Client: My target is a polymerase nucleotidyl transferase domain-containing protein from Caldiarchaeum subterraneum, possibly just one domain of it.

Target sequence: MREARRRREIFQNLQHYLQKIKEAVKQLDNEARLYLFGSAARGDHIYASDVDILIVTKLHPAHVIAYLRELGFDEPFEFHVAWGERAEMYLKSADKIVEL

Starting nanobody, numbered sequentially along the chain: QVQLQESGGGLVQPGGSLRLSCAASGLTFRVPPMSWYRQAPGKERELVATTLNRGSLTQYADSVKGRFTISRDNAKNTVSLQMNSLKPEDTAVYYCNLFEGAGGDFDSYWGQGTQVTVSS

Co-folded model of the target and the binder:
């Protein structure tokens, strides 16, 4: 299926797509911080997994997510956009986090 | 090859208005978000406004909300920025930006910039 082939492409080239996501977000907010967490950060993901990305920014979450979707970052990416206390909750609760 | 051409900059007094326009050419794919950025002397480039392909969502820098309006015309591949109630701190070179590509594999393109000067 097209979705399964797309997921394989993304996971096989994950660092490339992560860099593109970082590039796009930093153009909107050059002080944004991006983190990979969840199964992809632990290195135990499978093609059915999500790629969980935390984006720490004051920009409105819905706008950031819609922007990334328009750039073609659909499944398997799961975007979490947060600031302040909410962002700290993600950072403290994650078992493994990798800054992008 | 993708090219962006800004126009509409100039010298204007405080409280005045200008309308910037950016025409994109050489596009191979659907045009994703188009944006306006600005850079004042000695400062970093900052986002002014962005609009999505469908025009349904826009973002503005806090410093320009209520004064600037971004719009796009997908048939002409043009994005515009209406700037009202201009202030001296709006003085900058304004740049048009877009991403061109597909499926998350894109490149970023910038125009050459157009000068906006707000001075008495």

What is the site like?

Consultant: It is mostly helical. One stretch of the target presents Lys20, Ala24 and Gln27, and another His63, Ala66, Tyr67, Glu70 and Leu71. The nanobody meets them with its three CDR loops and some framework. Every structure and outcome here is a computed prediction, with no laboratory measurement behind it.

Client: Each candidate changes the template, our best nanobody so far. With leucine 52 to glycine in CDR2, is predicted binding stronger or weaker?

Consultant: Much weaker. Leu52 rests against target Ala66 and Tyr67, and with glycine the complex has no reliable predicted arrangement. Removing the side chain probably costs a hydrophobic contact and loosens the loop.

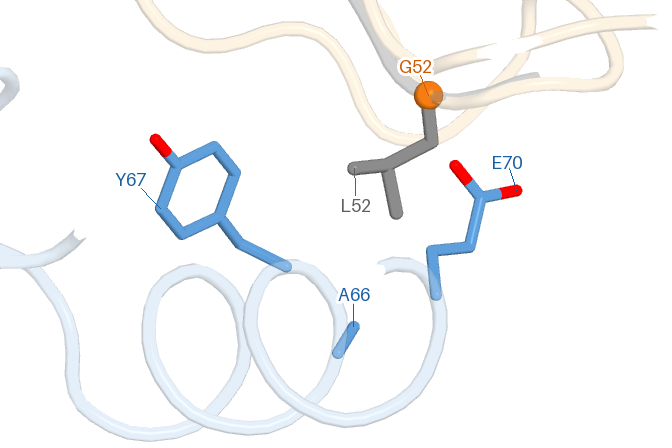
Leucine 52 to glycine, overlaid on the template's pose near Ala66, Tyr67 and Glu70, with the old side chain gray, the new residue orange and the target blue. Throughout, dashed lines are the polar contacts of just the one model drawn; a bond that most other predictions lack is treated as absent in the text.

Client: Would phenylalanine 106 to tyrosine in CDR3 be a gain or a loss?

Consultant: A predicted gain, so this becomes the template. The ring stays against target Lys20, Leu71 and Phe73, keeps its backbone bond to Lys20, and now reaches Ala24. New hydrogen bonds to the backbone of Lys20 and Ala24 suggest the hydroxyl finds partners. That apparently outweighs losing binder Asp107's salt bridge to Lys20 and binder Arg54's backbone bond to target Glu70.

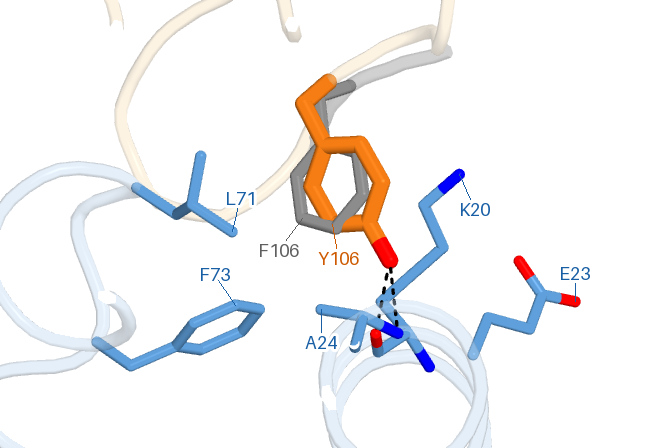
Phenylalanine 106 to tyrosine, with target Lys20, Ala24, Leu71 and Phe73.

Client: What do proline 33 to leucine in CDR1 and tyrosine 106 to valine do to affinity?

Consultant: They lower predicted affinity sharply, leaving the docking uncertain. Pro33 lies against target Tyr67, Glu70 and Leu71, where leucine may be too long, while valine lacks Tyr106's ring and hydroxyl. Either could be responsible.

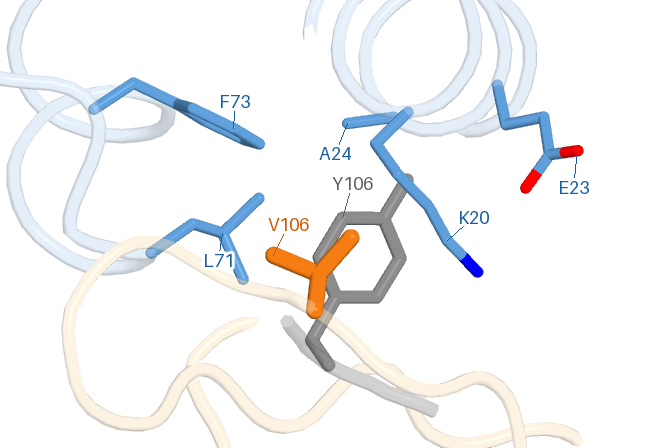
Tyrosine 106 to valine, with target Lys20, Ala24, Leu71 and Phe73.

Client: Would glutamine 59 to histidine in CDR2, plus phenylalanine 99 to tryptophan in CDR3, bind any differently from the template?

Consultant: Yes, far more weakly in the prediction, with no dependable fit. Gln59 leans on target His63, and Phe99 nestles among target Ala24, Gln27, Tyr67 and Leu71. Tryptophan may overfill that space, though the histidine could also contribute.

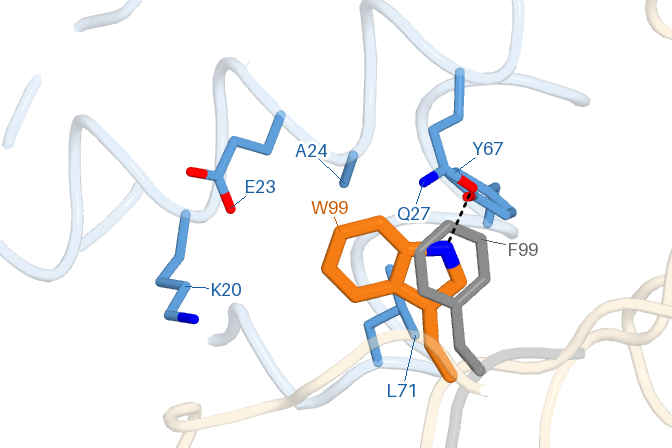
Phenylalanine 99 to tryptophan, with target Ala24, Gln27, Tyr67 and Leu71.

Client: Does glycine 103 to valine in CDR3 do anything to binding?

Consultant: Yes, it weakens predicted binding. Valine touches target Gly72 but gives up glycine's backbone hydrogen bond to target Arg6. Binder Phe99 and Tyr106 also lose target Ala24, so the branched side chain may be shifting the loop.

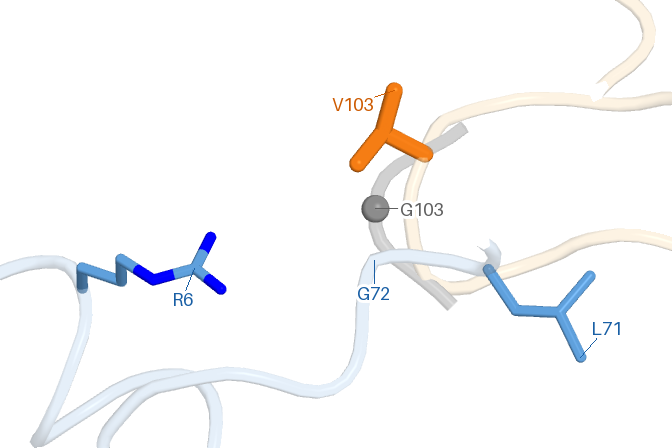
Glycine 103 to valine, with target Arg6, Leu71 and Gly72.

Client: Stronger or weaker for phenylalanine 99 to tyrosine alone?

Consultant: Predicted binding is far weaker, and no convincing complex emerges. The only addition is a hydroxyl, so the space by target Tyr67 and Leu71 probably lacks room or a partner for it. The same substitution can suit one site and spoil its neighbor.

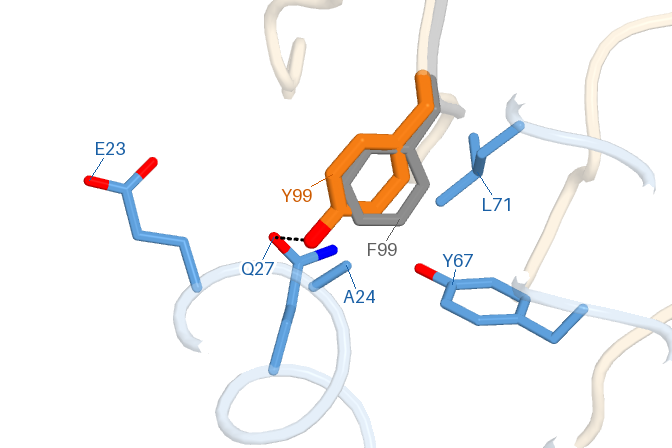
Phenylalanine 99 to tyrosine, with target Ala24, Gln27, Tyr67 and Leu71.

Client: Is proline 33 to valine, with aspartate 107 to glutamate in CDR3, a gain or a loss?

Consultant: A large predicted gain, and both enter the template. Val33 keeps proline's contacts with target Tyr67, Glu70 and Leu71. Glu107 just grazes target Lys20, where aspartate had no lasting contact. Binder Pro32 now meets Glu70, and Arg54 regains its backbone bond there. The loops may seat better, but neither change can take sole credit.

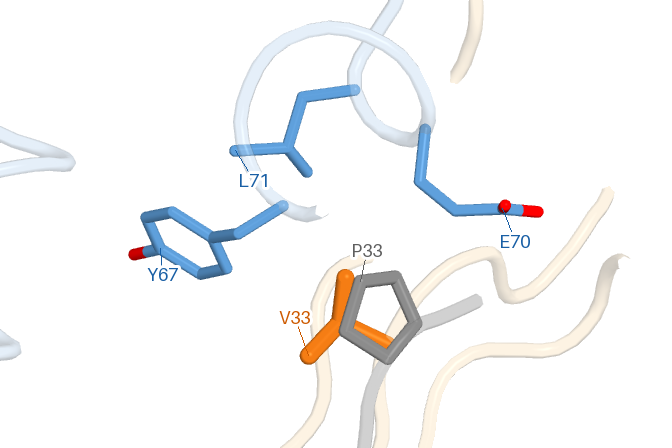
Proline 33 to valine, with target Tyr67, Glu70 and Leu71.

Client: What does leucine 57 to methionine in CDR2 do to affinity?

Consultant: Nothing meaningful; predicted affinity holds steady, and the template stays. Leucine only skims target Ala66, while flexible methionine settles against His63 and Ala66, and binder Gln59 gains a hydrogen bond to His63. The extra contacts bring no evident benefit.

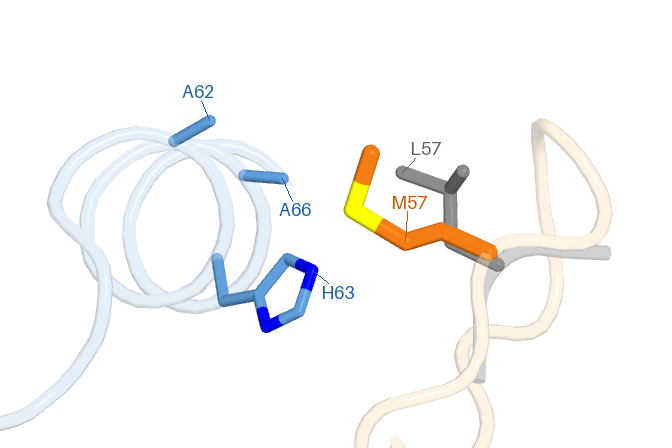
Leucine 57 to methionine, with target Ala62, His63 and Ala66.

Client: Would serine 108 to alanine in CDR3 bind any differently?

Consultant: Yes, more weakly, as modelled. Serine hydrogen-bonds to target Gln27, whereas alanine hardly reaches it, and binder Val33 slips off target Glu70. The small hydroxyl seems to be doing useful work.

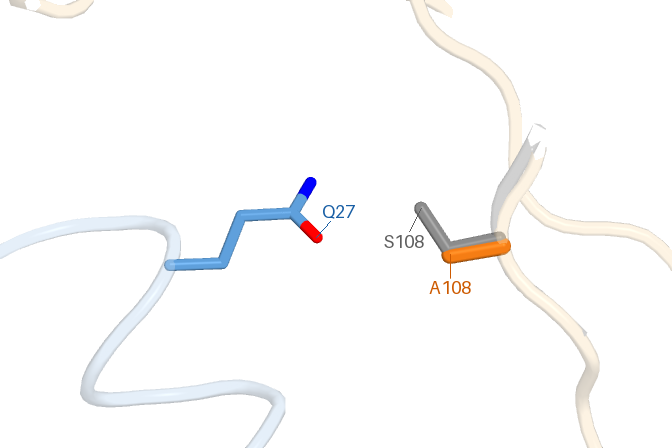
Serine 108 to alanine, with target Gln27.

Client: Do asparagine 97 to arginine and glycine 104 to aspartate, both in CDR3, affect binding?

Consultant: Yes, they greatly weaken predicted binding and leave its geometry unresolved. Asn97 hydrogen-bonds to target Gln27, and Gly104 bonds backbone to backbone with target Leu71. Both are close approaches, where a larger, charged residue may not fit.

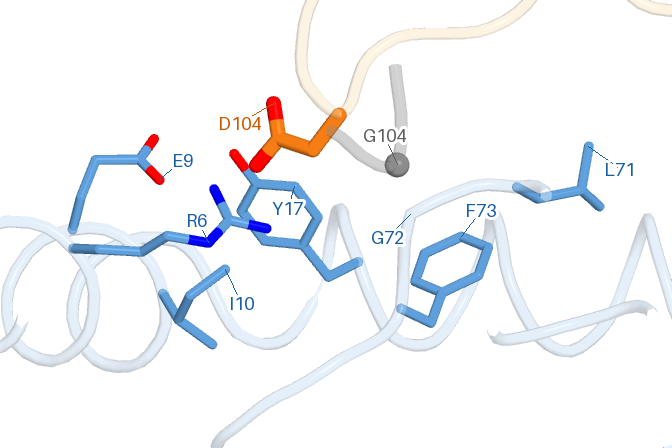
Glycine 104 to aspartate, overlaid on the template's pose near target Arg6, Leu71, Gly72 and Phe73.

Client: Stronger or weaker with phenylalanine 99 to valine and tyrosine 106 to serine?

Consultant: Much weaker by prediction, with no trustworthy placement. Both rings go, one from target Gln27, Tyr67 and Leu71, the other from Lys20, Ala24 and Phe73. Such small replacements probably leave hollows, and serine's hydroxyl cannot reach as far as tyrosine's.

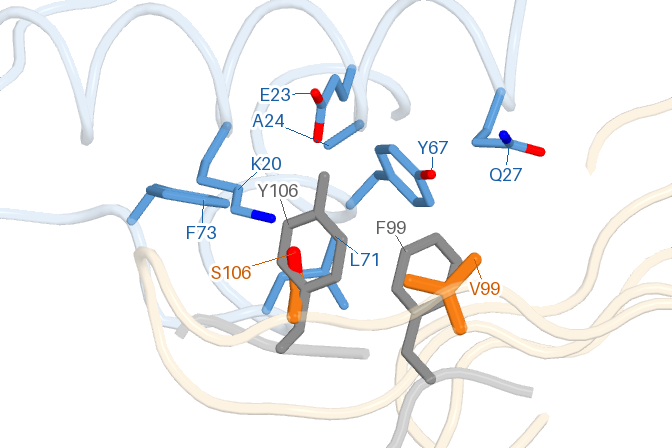
Tyrosine 106 to serine and phenylalanine 99 to valine, with target Lys20, Ala24, Gln27, Tyr67, Leu71 and Phe73.

Client: Would arginine 54 to valine in CDR2, with phenylalanine 99 to threonine, be a gain or a loss?

Consultant: A large predicted loss. Val54 abandons arginine's backbone bond and packing with target Glu70. Thr99 keeps target Leu71 but no longer spans to Gln27 and Tyr67. Two parts of the interface thin out together, so their shares are unclear.

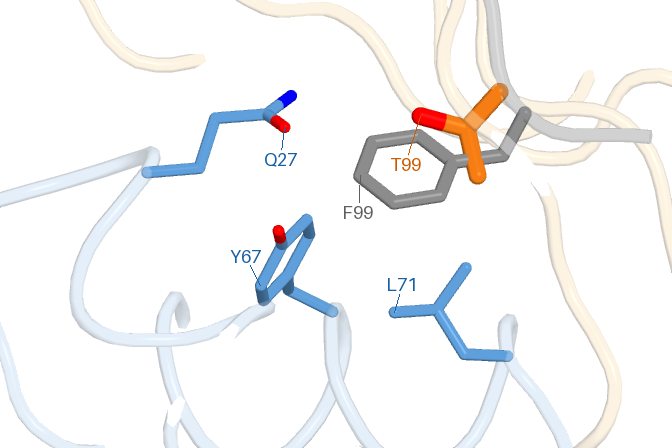
Phenylalanine 99 to threonine, with target Gln27, Tyr67 and Leu71.

Client: What do asparagine 53 to leucine in CDR2 and glycine 103 to arginine do to affinity?

Consultant: They raise predicted affinity, and both join the template. Asn53 only brushes target Glu70, but Leu53 makes a backbone hydrogen bond to it, as does binder Gly55. Gly103 has only faint contacts in the outgoing template, while Arg103 lies along target Arg6 and bonds to it through the backbone. Those bonds may offset the neighboring positive charges, though the credit cannot be divided.

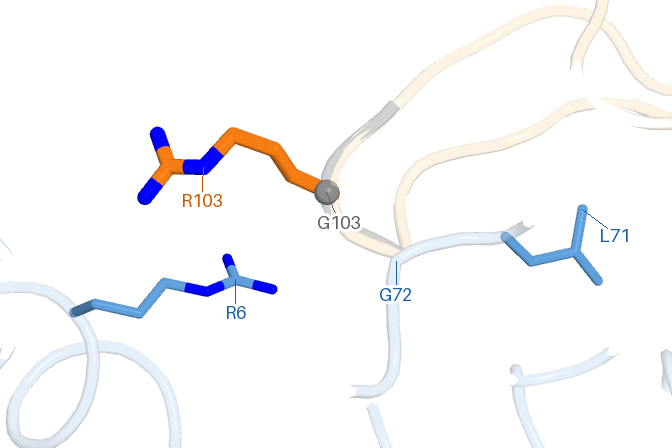
Glycine 103 to arginine, with target Arg6, Leu71 and Gly72.

Client: Would leucine 52 to glycine, now with arginine 103 to proline, bind any differently?

Consultant: Yes, it is expected to bind more weakly. Gly52 loses leucine's hold on target Ala66 and scarcely meets Glu70, and binder Leu53's bond to Glu70 disappears. Proline, which has no backbone NH, loses the bond to target Arg6. The contacts don't explain why this drop is milder than with Gly52 alone on the starting design.

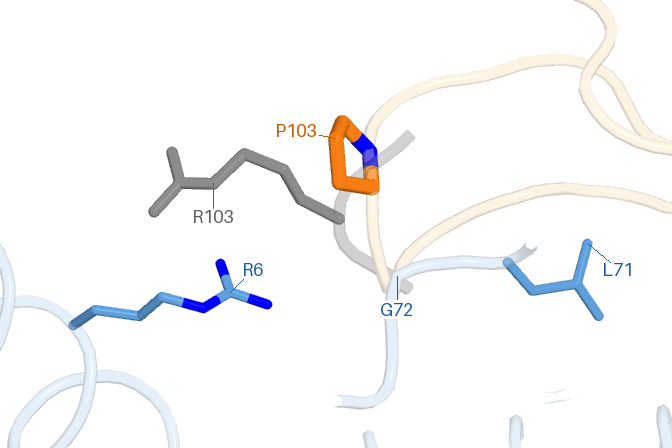
Arginine 103 to proline, with target Arg6, Leu71 and Gly72.

Client: Do glutamine 59 to glutamate and aspartate 105 to glutamate, the latter in CDR3, do anything?

Consultant: Yes, they weaken predicted binding greatly. Glu59 still touches target His63, and Glu105 keeps aspartate's hydrogen bond to target His16 while adding one to Tyr17. However, binder Val33 and Leu53 lose target Glu70, and Pro32 loses Leu71. The local gain may come at the cost of seating elsewhere.

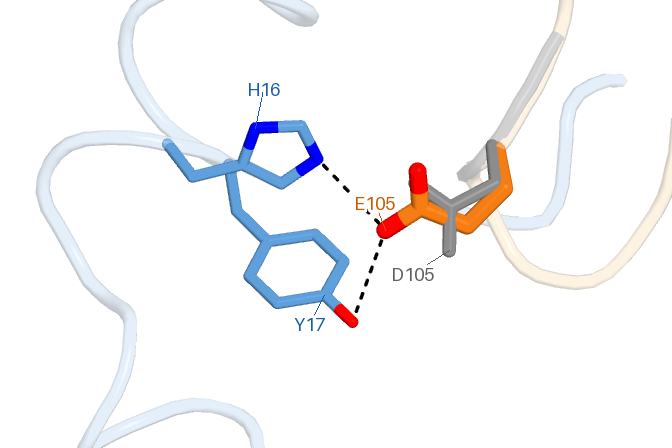
Aspartate 105 to glutamate, with target His16 and Tyr17.

Client: Stronger or weaker with leucine 57 to phenylalanine and asparagine 97 to aspartate?

Consultant: Far weaker as computed, with no clear binding mode. In this template Leu57 covers target Ala62, His63 and Ala66, where a rigid ring may fit poorly. Aspartate keeps Asn97's size but puts a charge beside target Gln27 and cannot donate a side-chain hydrogen bond.

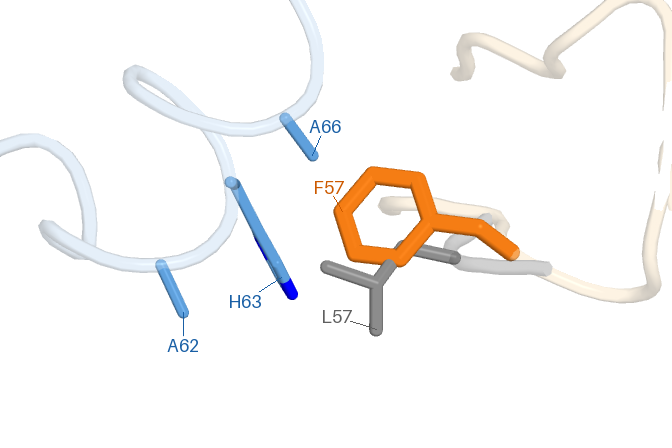
Leucine 57 to phenylalanine, overlaid on the template's pose near target Ala62, His63 and Ala66.

Client: And leucine 57 to phenylalanine with asparagine 97 to threonine: gain or loss?

Consultant: A large predicted loss. Phe57 retains target His63 and Ala66 but misses Ala62. Thr97 falls out of contact with target Gln27, and binder Ser108 loses its bond there too. That suggests a linked polar network, although Phe57 is in both candidates and could share the blame.

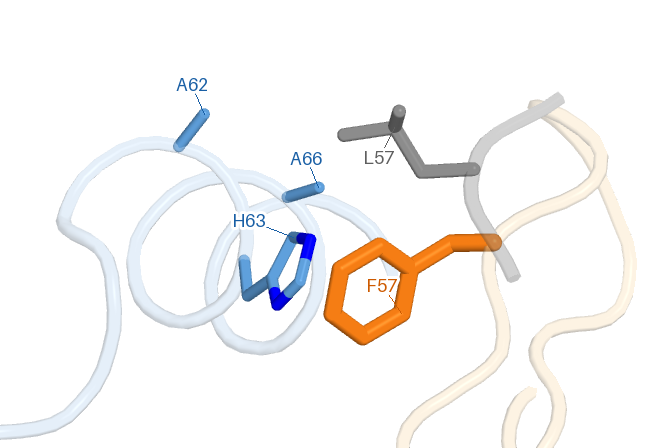
Leucine 57 to phenylalanine, with target Ala62, His63 and Ala66.

Client: What does leucine 52 to lysine do to affinity?

Consultant: It lowers predicted affinity steeply. Lysine touches target Glu70 without forming a salt bridge and gives up Ala66, while binder Leu57 leaves target Ala62 and His63. Nonpolar bulk seems to matter more here than an opposite charge.

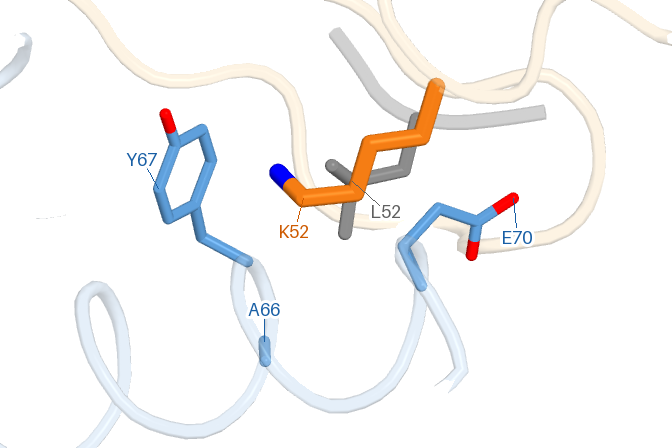
Leucine 52 to lysine, with target Ala66, Tyr67 and Glu70.

Client: Would asparagine 97 to tyrosine bind any differently?

Consultant: Yes, far more weakly by prediction, and the nanobody finds no assured position. A bulky ring probably cannot fit where the small amide bonds to target Gln27. This single change shows that the position matters in its own right.

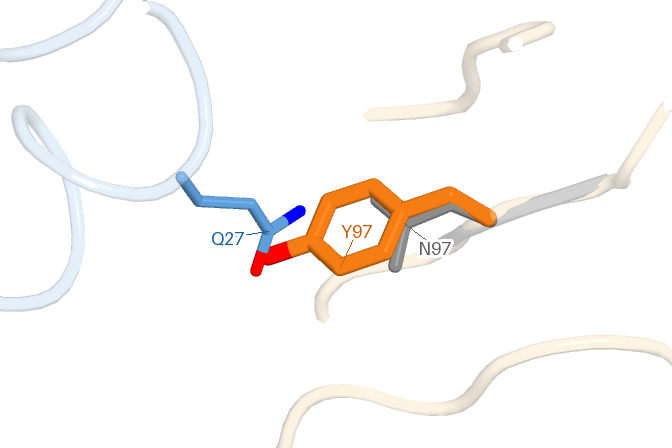
Asparagine 97 to tyrosine, overlaid on the template's pose near target Gln27.

Client: Which design comes out best overall?

Consultant: The template carrying Val33, Leu53, Arg103, Tyr106 and Glu107. Its predicted binding is far better than the start's, and its interface is modelled with confidence.

Final sequence: QVQLQESGGGLVQPGGSLRLSCAASGLTFRVPVMSWYRQAPGKERELVATTLLRGSLTQYADSVKGRFTISRDNAKNTVSLQMNSLKPEDTAVYYCNLFEGARGDYESYWGQGTQVTVSS

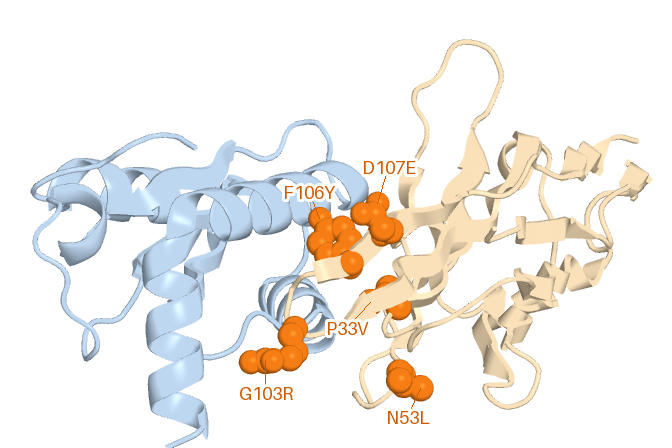
The final complex, with the target pale blue, the nanobody pale orange and side chains that differ from the start as orange spheres.

Client: So what does this target want from a binder?

Consultant: The predictions favor two distinct aromatic anchors: phenylalanine at binder position 99 against target Tyr67 and Leu71, and tyrosine at 106, where its hydroxyl can reach the target backbone around Lys20 and Ala24. They favor compact Val33 and hydrophobic Leu52 along the helix bearing Glu70, with leucine or methionine at 57.

Target Gln27 is best served by small polar partners, Asn97 and Ser108, supported by framework Tyr37 and Trp110. Backbone bonds also feature, from binder 53 through 55 to Glu70, from 103 to Arg6 and from Gly104 to Leu71. Val33 with Glu107, and Leu53 with Arg103, are supported only as pairs.

The predictions argue against replacing Phe99 or Asn97, shrinking Tyr106, stripping or charging Leu52, removing Ser108's hydroxyl, and putting valine at 103. They also warn against valuing a new contact without checking what is lost elsewhere.